# Fitting a nanobody to an IS200-family transposase

On one helix of a bacterial IS200-family transposase sits a glutamate, offering both a negative charge to pair with and a short hydrocarbon stem to lean against. The nanobody considered here starts out using both. Every structure and verdict below reflects how a computer model sees the interface, and none comes from an experiment.

Target sequence: MDNASIAHTRWNCTYHIVFIPKYRRKIMYGETKKDIVEILKKLCEMKQITLIEGKVCKDHVHMYIAIPPKLCVSECMAYLKGKSALMLFDRHPEYRSRWGERHFWARGYYVATVGNVNEDTIIEYIRQQEESDKLEDGRK

Starting nanobody: DVQLQASGGGSVQAGGSLRLSCVASQNISDFLLVGWYRQVPGSQRERVALIFGFITEYAGSVEGRFTISRDNAKNSIYLQMNNLKPEDSAVYYCRAAGSRSYWGQGTQVTVSS

This is the structural model for those sequences.
Amino acid sequence: MDNASIAHTRWNCTYHIVFIPKYRRKIMYGETKKDIVEILKKLCEMKQITLIEGKVCKDHVHMYIAIPPKLCVSECMAYLKGKSALMLFDRHPEYRSRWGERHFWARGYYVATVGNVNEDTIIEYIRQQEESDKLEDGRK
Amino acid sequence: DVQLQASGGGSVQAGGSLRLSCVASQNISDFLLVGWYRQVPGSQRERVALIFGFITEYAGSVEGRFTISRDNAKNSIYLQMNNLKPEDSAVYYCRAAGSRSYWGQGTQVTVSS
Repeated sequence: MDNASIAHTRWNCTYHIVFIPKYRRKIMYGETKKDIVEILKKLCEMKQITLIEGKVCKDHVHMYIAIPPKLCVSECMAYLKGKSALMLFDRHPEYRSRWGERHFWARGYYVATVGNVNEDTIIEYIRQQEESDKLEDGRK
Repeated sequence: DVQLQASGGGSVQAGGSLRLSCVASQNISDFLLVGWYRQVPGSQRERVALIFGFITEYAGSVEGRFTISRDNAKNSIYLQMNNLKPEDSAVYYCRAAGSRSYWGQGTQVTVSS
């Protein structure tokens, strides 16, 4: 898709997104939190994703972002989660051996447009994702 | 467990103001969301105001009159209620939530005409 096509499209596609570490680990503090914030900001800049606001809590990330129309939410999230995990493991190789995982983030994410927040749905997403992670381990 | 203690309710004439407070036993900055809800007897509990990350949302019936805020240093959630109407009379509950929801005990607001 070329830039001329995108340049003729007026867009204001903003989303509130929540995603969590695998097992909802409460690990995003101190140096780790600082690194995650820096990495996510850089990744957004590289893909022309406008980071309007962001907050990294110990067990979840809130992002309020504007995504260009050429990039759907699922592609944006695969990029942000995938690349940030790789960059974080490069900075902290001990995380691979400590947790034995190549994936820092749980699968999935919650997304809402502004004004359409459903708090019970968000709470259920977090609970279901934690259950899904436990079920995955139990099969191993 | 997180305990939430709500206060600040009372009786007020229409057009008046009240400020509700809710103090948490743990750091509220770690919660995914905080909010205020209200319930009249025989009805479902309804959302009044919500803070979710950087988003603040209000019920249409209170927008422009009510303001939710929080003070992380005091572990407190507030609801400033201005230009109160009789239909705002209810028990008001604060909420803090992540993977679990925690509710305050409620504080009664009564607005007389």

Residues are numbered sequentially along each chain, not by an antibody scheme. The glutamate is target E119, which forms a salt bridge with binder R47 and a hydrogen bond with binder Y37. Nearby, the nanobody's CDR2 loop lies across the target's strands, while CDR3 reaches along the helix toward target R24. Each mutant is made from, and compared with, the best sequence so far, called the working design.

## The helix and the neighboring strands

The first substitution, R95E, reverses the charge of a CDR3 arginine that forms a salt bridge with target D120. The calculation disfavors it, so the starting sequence stays. No reliable pose emerges, but placing one carboxylate opposite another plausibly turns attraction into repulsion.

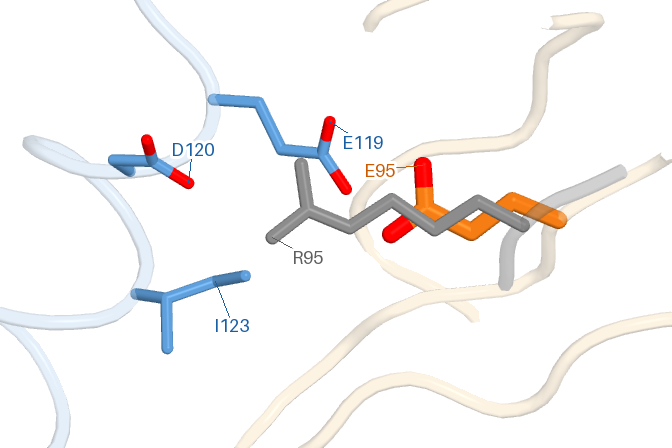
R95E near target E119, D120 and I123, with the old side chain in gray, the new one in orange and target residues in blue. Only one of the repeated predictions is pictured each time, with dashes for its possible hydrogen bonds; some don't hold up in repeat predictions, and the text doesn't count them.

In CDR2, I55Y replaces an isoleucine resting against target H16. This mutant is expected to be a stronger binder and becomes the working design. The tyrosine keeps H16 and also reaches target V117, suggesting that a flat ring suits this surface better than a branched chain. Elsewhere, binder D30 picks up target C57, while some hydrophobic contacts drop away.

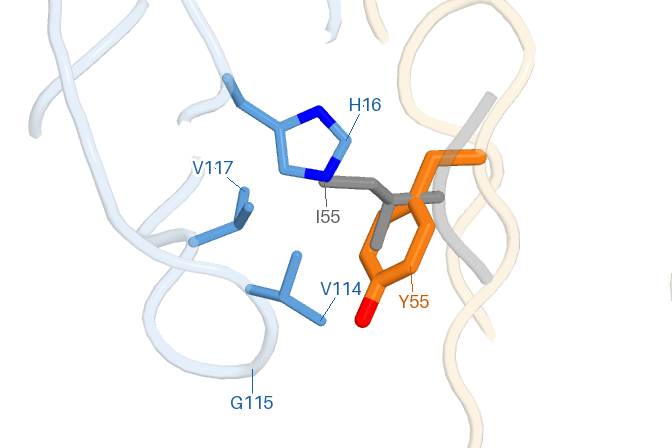
I55Y beside target H16, V114, G115 and V117.

The next mutant pairs Y55M with S99D, replacing that tyrosine and a CDR3 serine that hydrogen-bonds to target R24 and touches I126. Together they are predicted to be harmful, and neither is kept. The methionine contacts target H16 and Y64 but loses V117. The aspartate trades R24 for a salt bridge with target K26, close to the negative charge of target D59. Either the missing ring or that repulsion could be responsible.

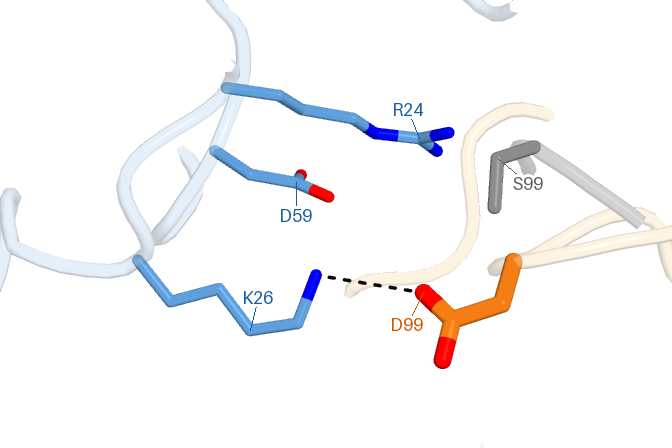
S99D with target R24, K26 and D59, the old binder overlaid on the new pose.

L33H puts a histidine in CDR1, where leucine lies against the target helix at E119, I122 and I123. A much weaker binder is expected, and leucine stays. The model cannot place this mutant with confidence; a rigid, polar ring is probably a poor partner for the oily isoleucines.

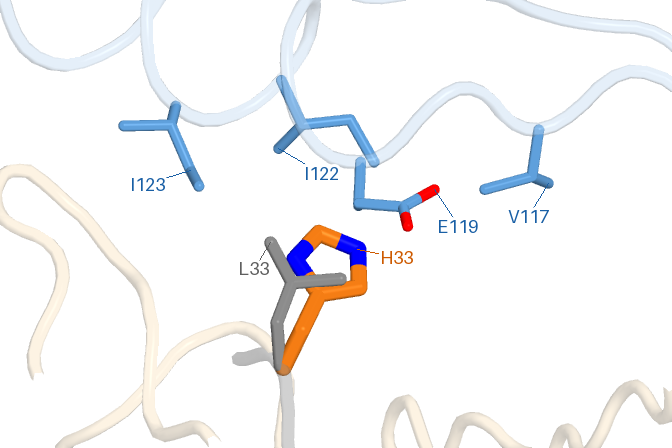
L33H overlaid on the earlier pose, with target V117, E119, I122 and I123.

## Across the strands and out to the R24 loop

F52T and S99Y come together. Binder F52 nestles among target H16, V18, H62, V117 and I122, while S99 holds its hydrogen bond to target R24. The pair is disfavored by the calculation and set aside. Threonine retains only H16, and the tyrosine lies against target R24, R127 and E130 without the hydrogen bond. Lost packing or lost bonding might explain the decline.

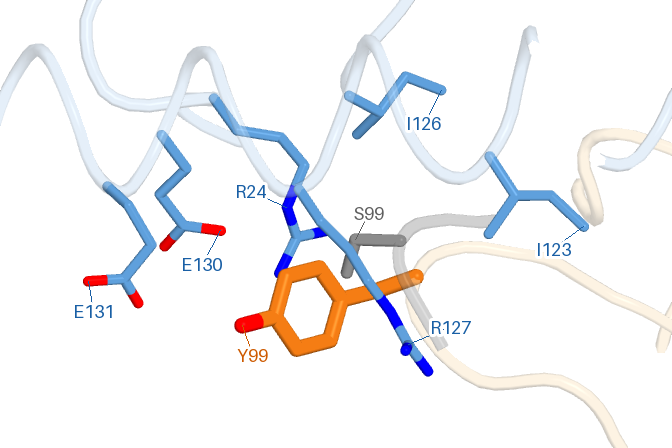
S99Y among target R24, I126, R127 and E130.

G98S adds a small side chain to a CDR3 glycine that only grazes target I123 and I126. It is predicted to be harmless but brings no clear gain, so the working design keeps glycine. The serine is just as peripheral, which may be why little changes. Elsewhere, binder Y55 gains a hydrogen bond to the backbone of target G115, and CDR1 loses some packing.

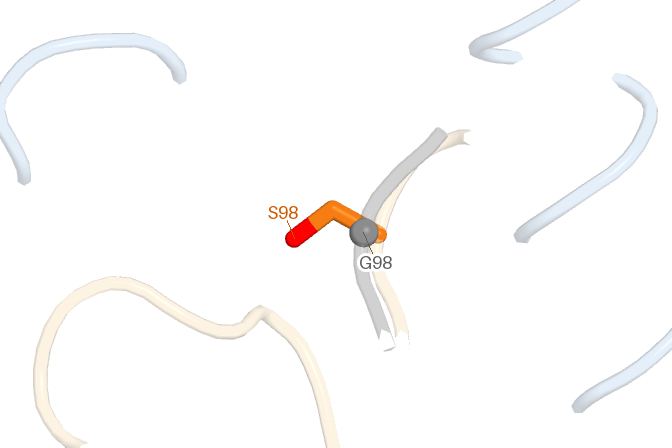
G98S, with no target residue close enough to draw.

F54K with S99E introduces charges in separate loops. Binder F54 spreads over target E53, G54, K55, H62, M63 and Y64, and S99 meets target R24 and I126. The calculation strongly disfavors the combination, which is dropped. There is no dependable structure to inspect. Swapping a broad aromatic contact for a positive charge near target K55 looks costly, though the glutamate may share the blame.

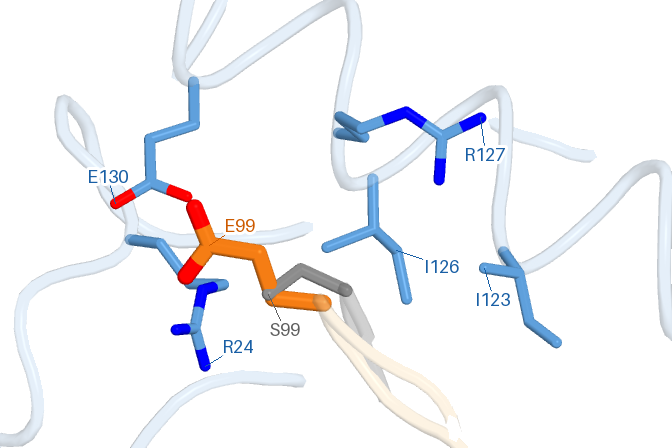
S99E overlaid on the earlier pose, near target R24, I126, R127 and E130.

## Around E119

L33K returns to the binder leucine that covers target E119, I122 and I123. Lysine is predicted to be very harmful here and is not adopted. It could in principle pair with E119, yet the model finds no convincing pose. As with histidine, the likely problem is a polar group on a largely nonpolar patch.

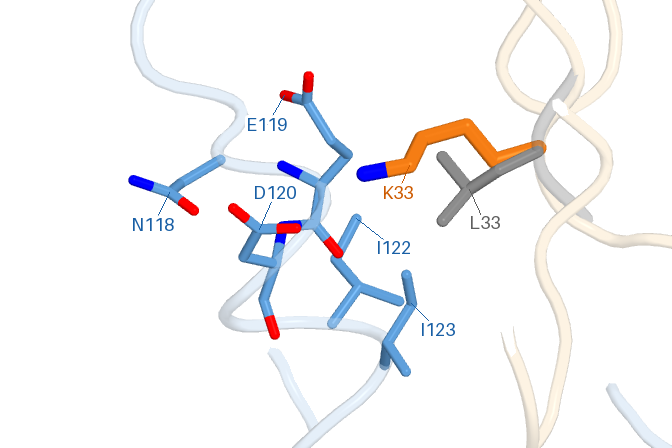
L33K overlaid on the earlier pose, with target E119, D120, I122 and I123.

L50I moves a branch point in a CDR2 side chain that leans on target E119. The mutant is expected to be a weaker binder, so L50 remains. Its placement is uncertain, leaving no contacts to explain the result. Since the two residues match in size and are both hydrophobic, shape is a reasonable suspect.

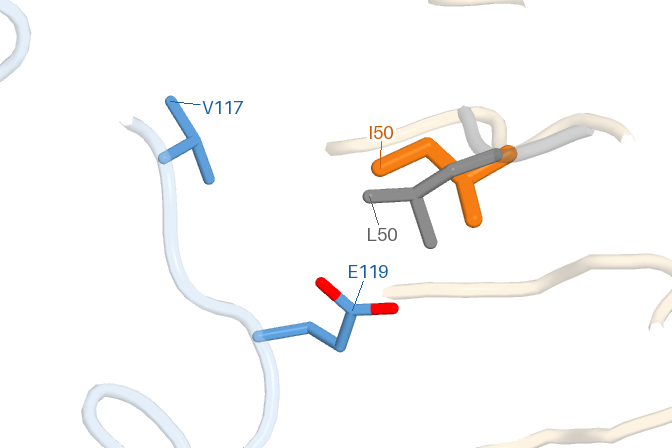
L50I next to target V117 and E119.

## The strand histidines and their surroundings

F52L and G53D alter adjacent CDR2 positions: the phenylalanine among target H16, V18, H62, V117 and I122, and a glycine that just brushes target H62. The calculation favors the pair, and both enter the working design. Leucine keeps H62 and I122, while the aspartate forms a salt bridge with target K55 and hydrogen bonds with target H60 and H62. This polar network may outweigh the lost aromatic packing, although the smaller leucine could contribute by making room.

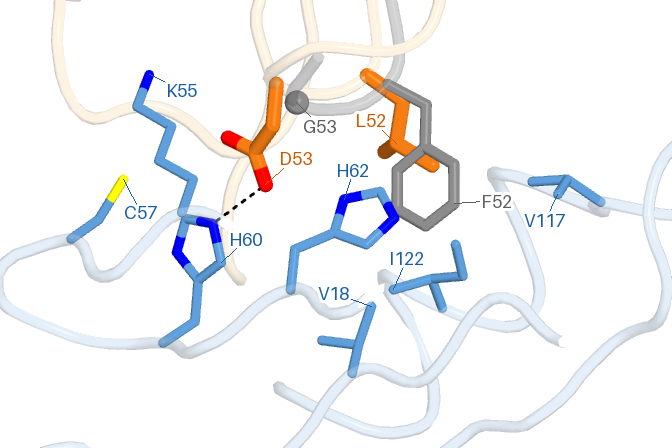
F52L and G53D with target V18, K55, H60, H62 and I122.

L32I and R95S change a CDR1 leucine touching target H60 and I122, along with the arginine paired with target D120. The expected result is a far weaker binder, and both are discarded. No trustworthy pose is available. Losing the salt bridge would fit the earlier R95E result, but the altered branching at position 32 could also matter.

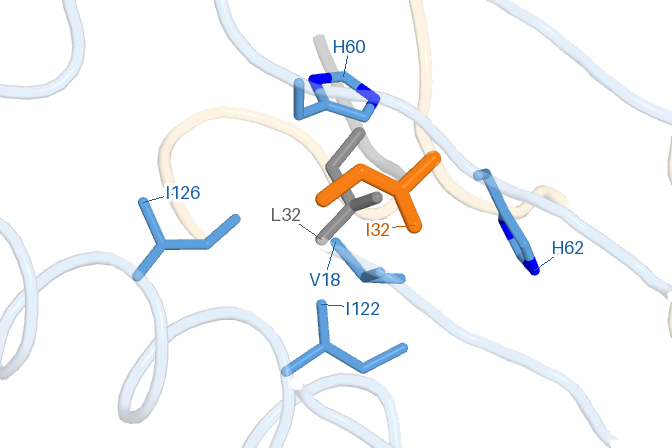
L32I among target V18, H60, H62, I122 and I126.

E57Q removes a CDR2 charge that scarcely reaches target V117, and G98S comes with it, again on the fringe of target I123 and I126. This combination is predicted to be helpful and is carried forward. The glutamine remains marginal in this model, and the serine now also skims target R24 and D59. Binder D30 regains target C57, while binder R47 loses a hydrogen bond to the V117 backbone. These contacts do not explain the gain. G98S alone was neutral, which hints at E57Q, but that was with a different CDR2.

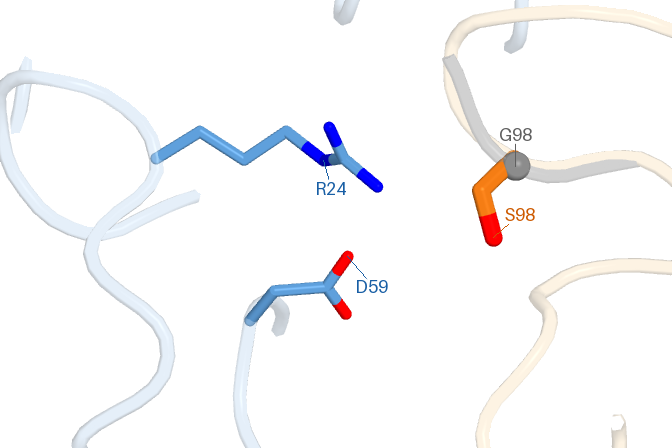
G98S near target R24 and D59.

Y55H puts a smaller ring where the binder's tyrosine touches target H16 and V117. A stronger binder is expected, and histidine joins the working design. It contacts only H16, which neighboring binder F54 now reaches too. Perhaps the compact ring preserves a flat contact while letting the phenylalanine settle closer.

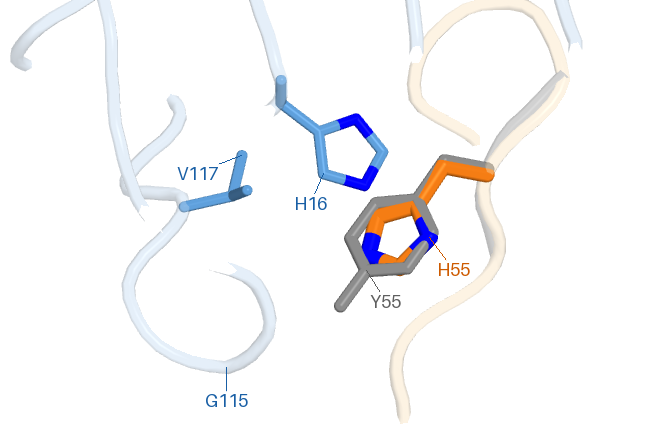
Y55H beside target H16, G115 and V117.

## Facing K55

L52F with D53G restores the original residues at both positions. In the working design, L52 now rests on target E119, and D53 bonds to target K55, H60 and H62. The reversal is heavily disfavored by the calculation and is not kept. Phenylalanine recovers its broad packing, but glycine hardly reaches H62, and binder F54 loses target H16 and H62. The restored packing apparently cannot replace the polar network.

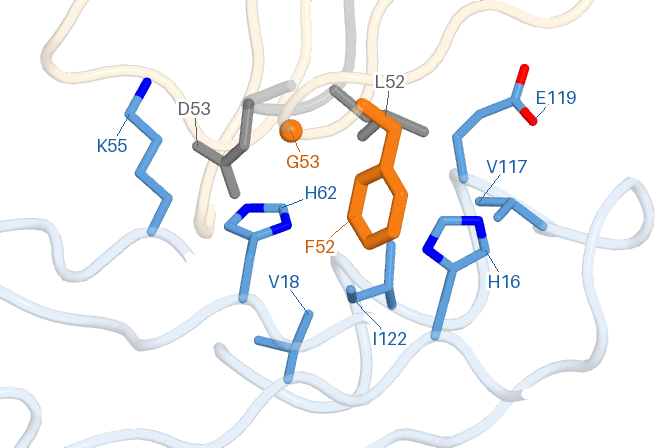
L52F and D53G with target H16, V18, K55, H62, E119 and I122.

F31Y adds a hydroxyl to a CDR1 ring at the edge of target H60, while D53I replaces the aspartate that engages target K55, H60 and H62. The pair is predicted to be very harmful, leaving the working design unchanged. The model settles on no clear pose. Isoleucine cannot make the aspartate's bonds, a likely cause, though the effect of F31Y is not separated out.

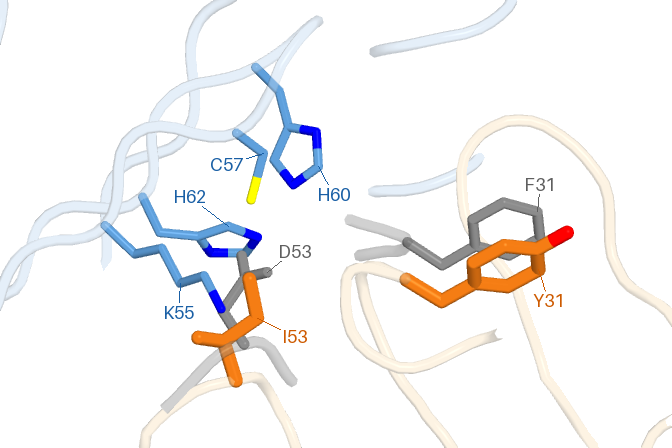
D53I and F31Y near target K55, C57, H60 and H62.

D53P changes only the aspartate, with its salt bridge and hydrogen bonds. This mutant is expected to be a much weaker binder, and D53 stays. Again there is no credible pose. The result supports a role for the carboxylate, although proline may also distort the loop's backbone.

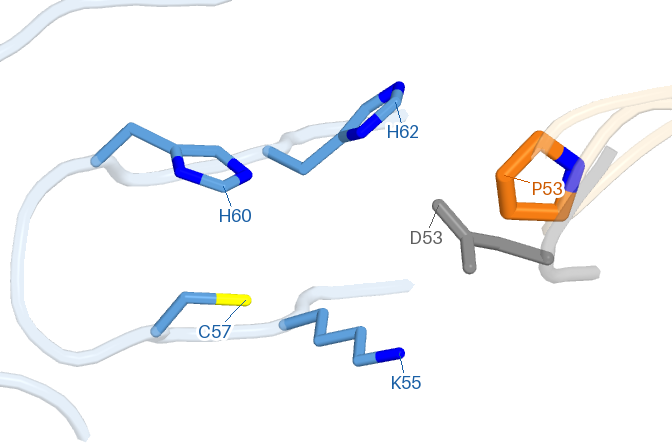
D53P near target K55, C57, H60 and H62.

## What this target wants

The best design overall carries F52L, G53D, I55H, E57Q and G98S. Its interface is modelled with confidence, and it is expected to be a far stronger binder than the starting nanobody.

Final sequence: DVQLQASGGGSVQAGGSLRLSCVASQNISDFLLVGWYRQVPGSQRERVALILDFHTQYAGSVEGRFTISRDNAKNSIYLQMNNLKPEDSAVYYCRAASSRSYWGQGTQVTVSS

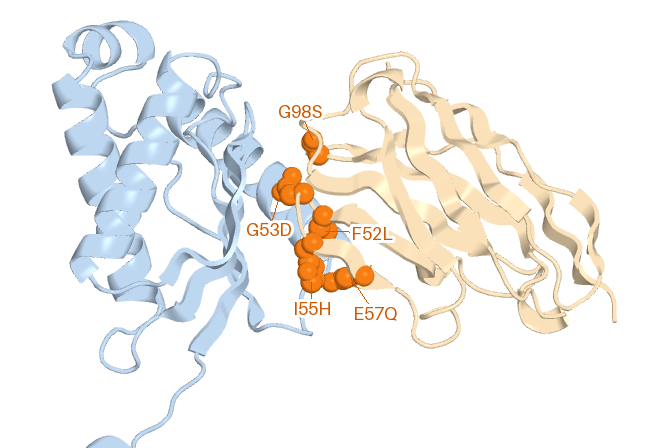
The final complex, with the target in pale blue, the binder in pale orange and side chains that differ from the start as orange spheres.

On the strands, the predictions favor an aspartate at binder position 53, facing target K55, H60 and H62, together with leucine at 52. Beside them, they favor keeping the broad aromatic contact of binder F54 and placing a ring at 55 against target H16, with histidine the best of those tried. Binder Q57 and S98 are favored as a pair, for unclear reasons, though the final model shows Q57 hydrogen-bonding to the backbone of target V117.

On the helix, the favored arrangement surrounds target E119 with leucines at binder positions 33 and 50, while binder Y37 and R47 meet its charged tip. Binder R95 supplies a positive partner for target D120, and the small, polar binder S99 hydrogen-bonds to target R24.

The predictions argue against polar or charged residues at binder position 33, isoleucine at 50, charge reversal at 95 and giving up the aspartate at 53. Acidic or bulky residues at 99 also deserve caution, although they appear only alongside other substitutions.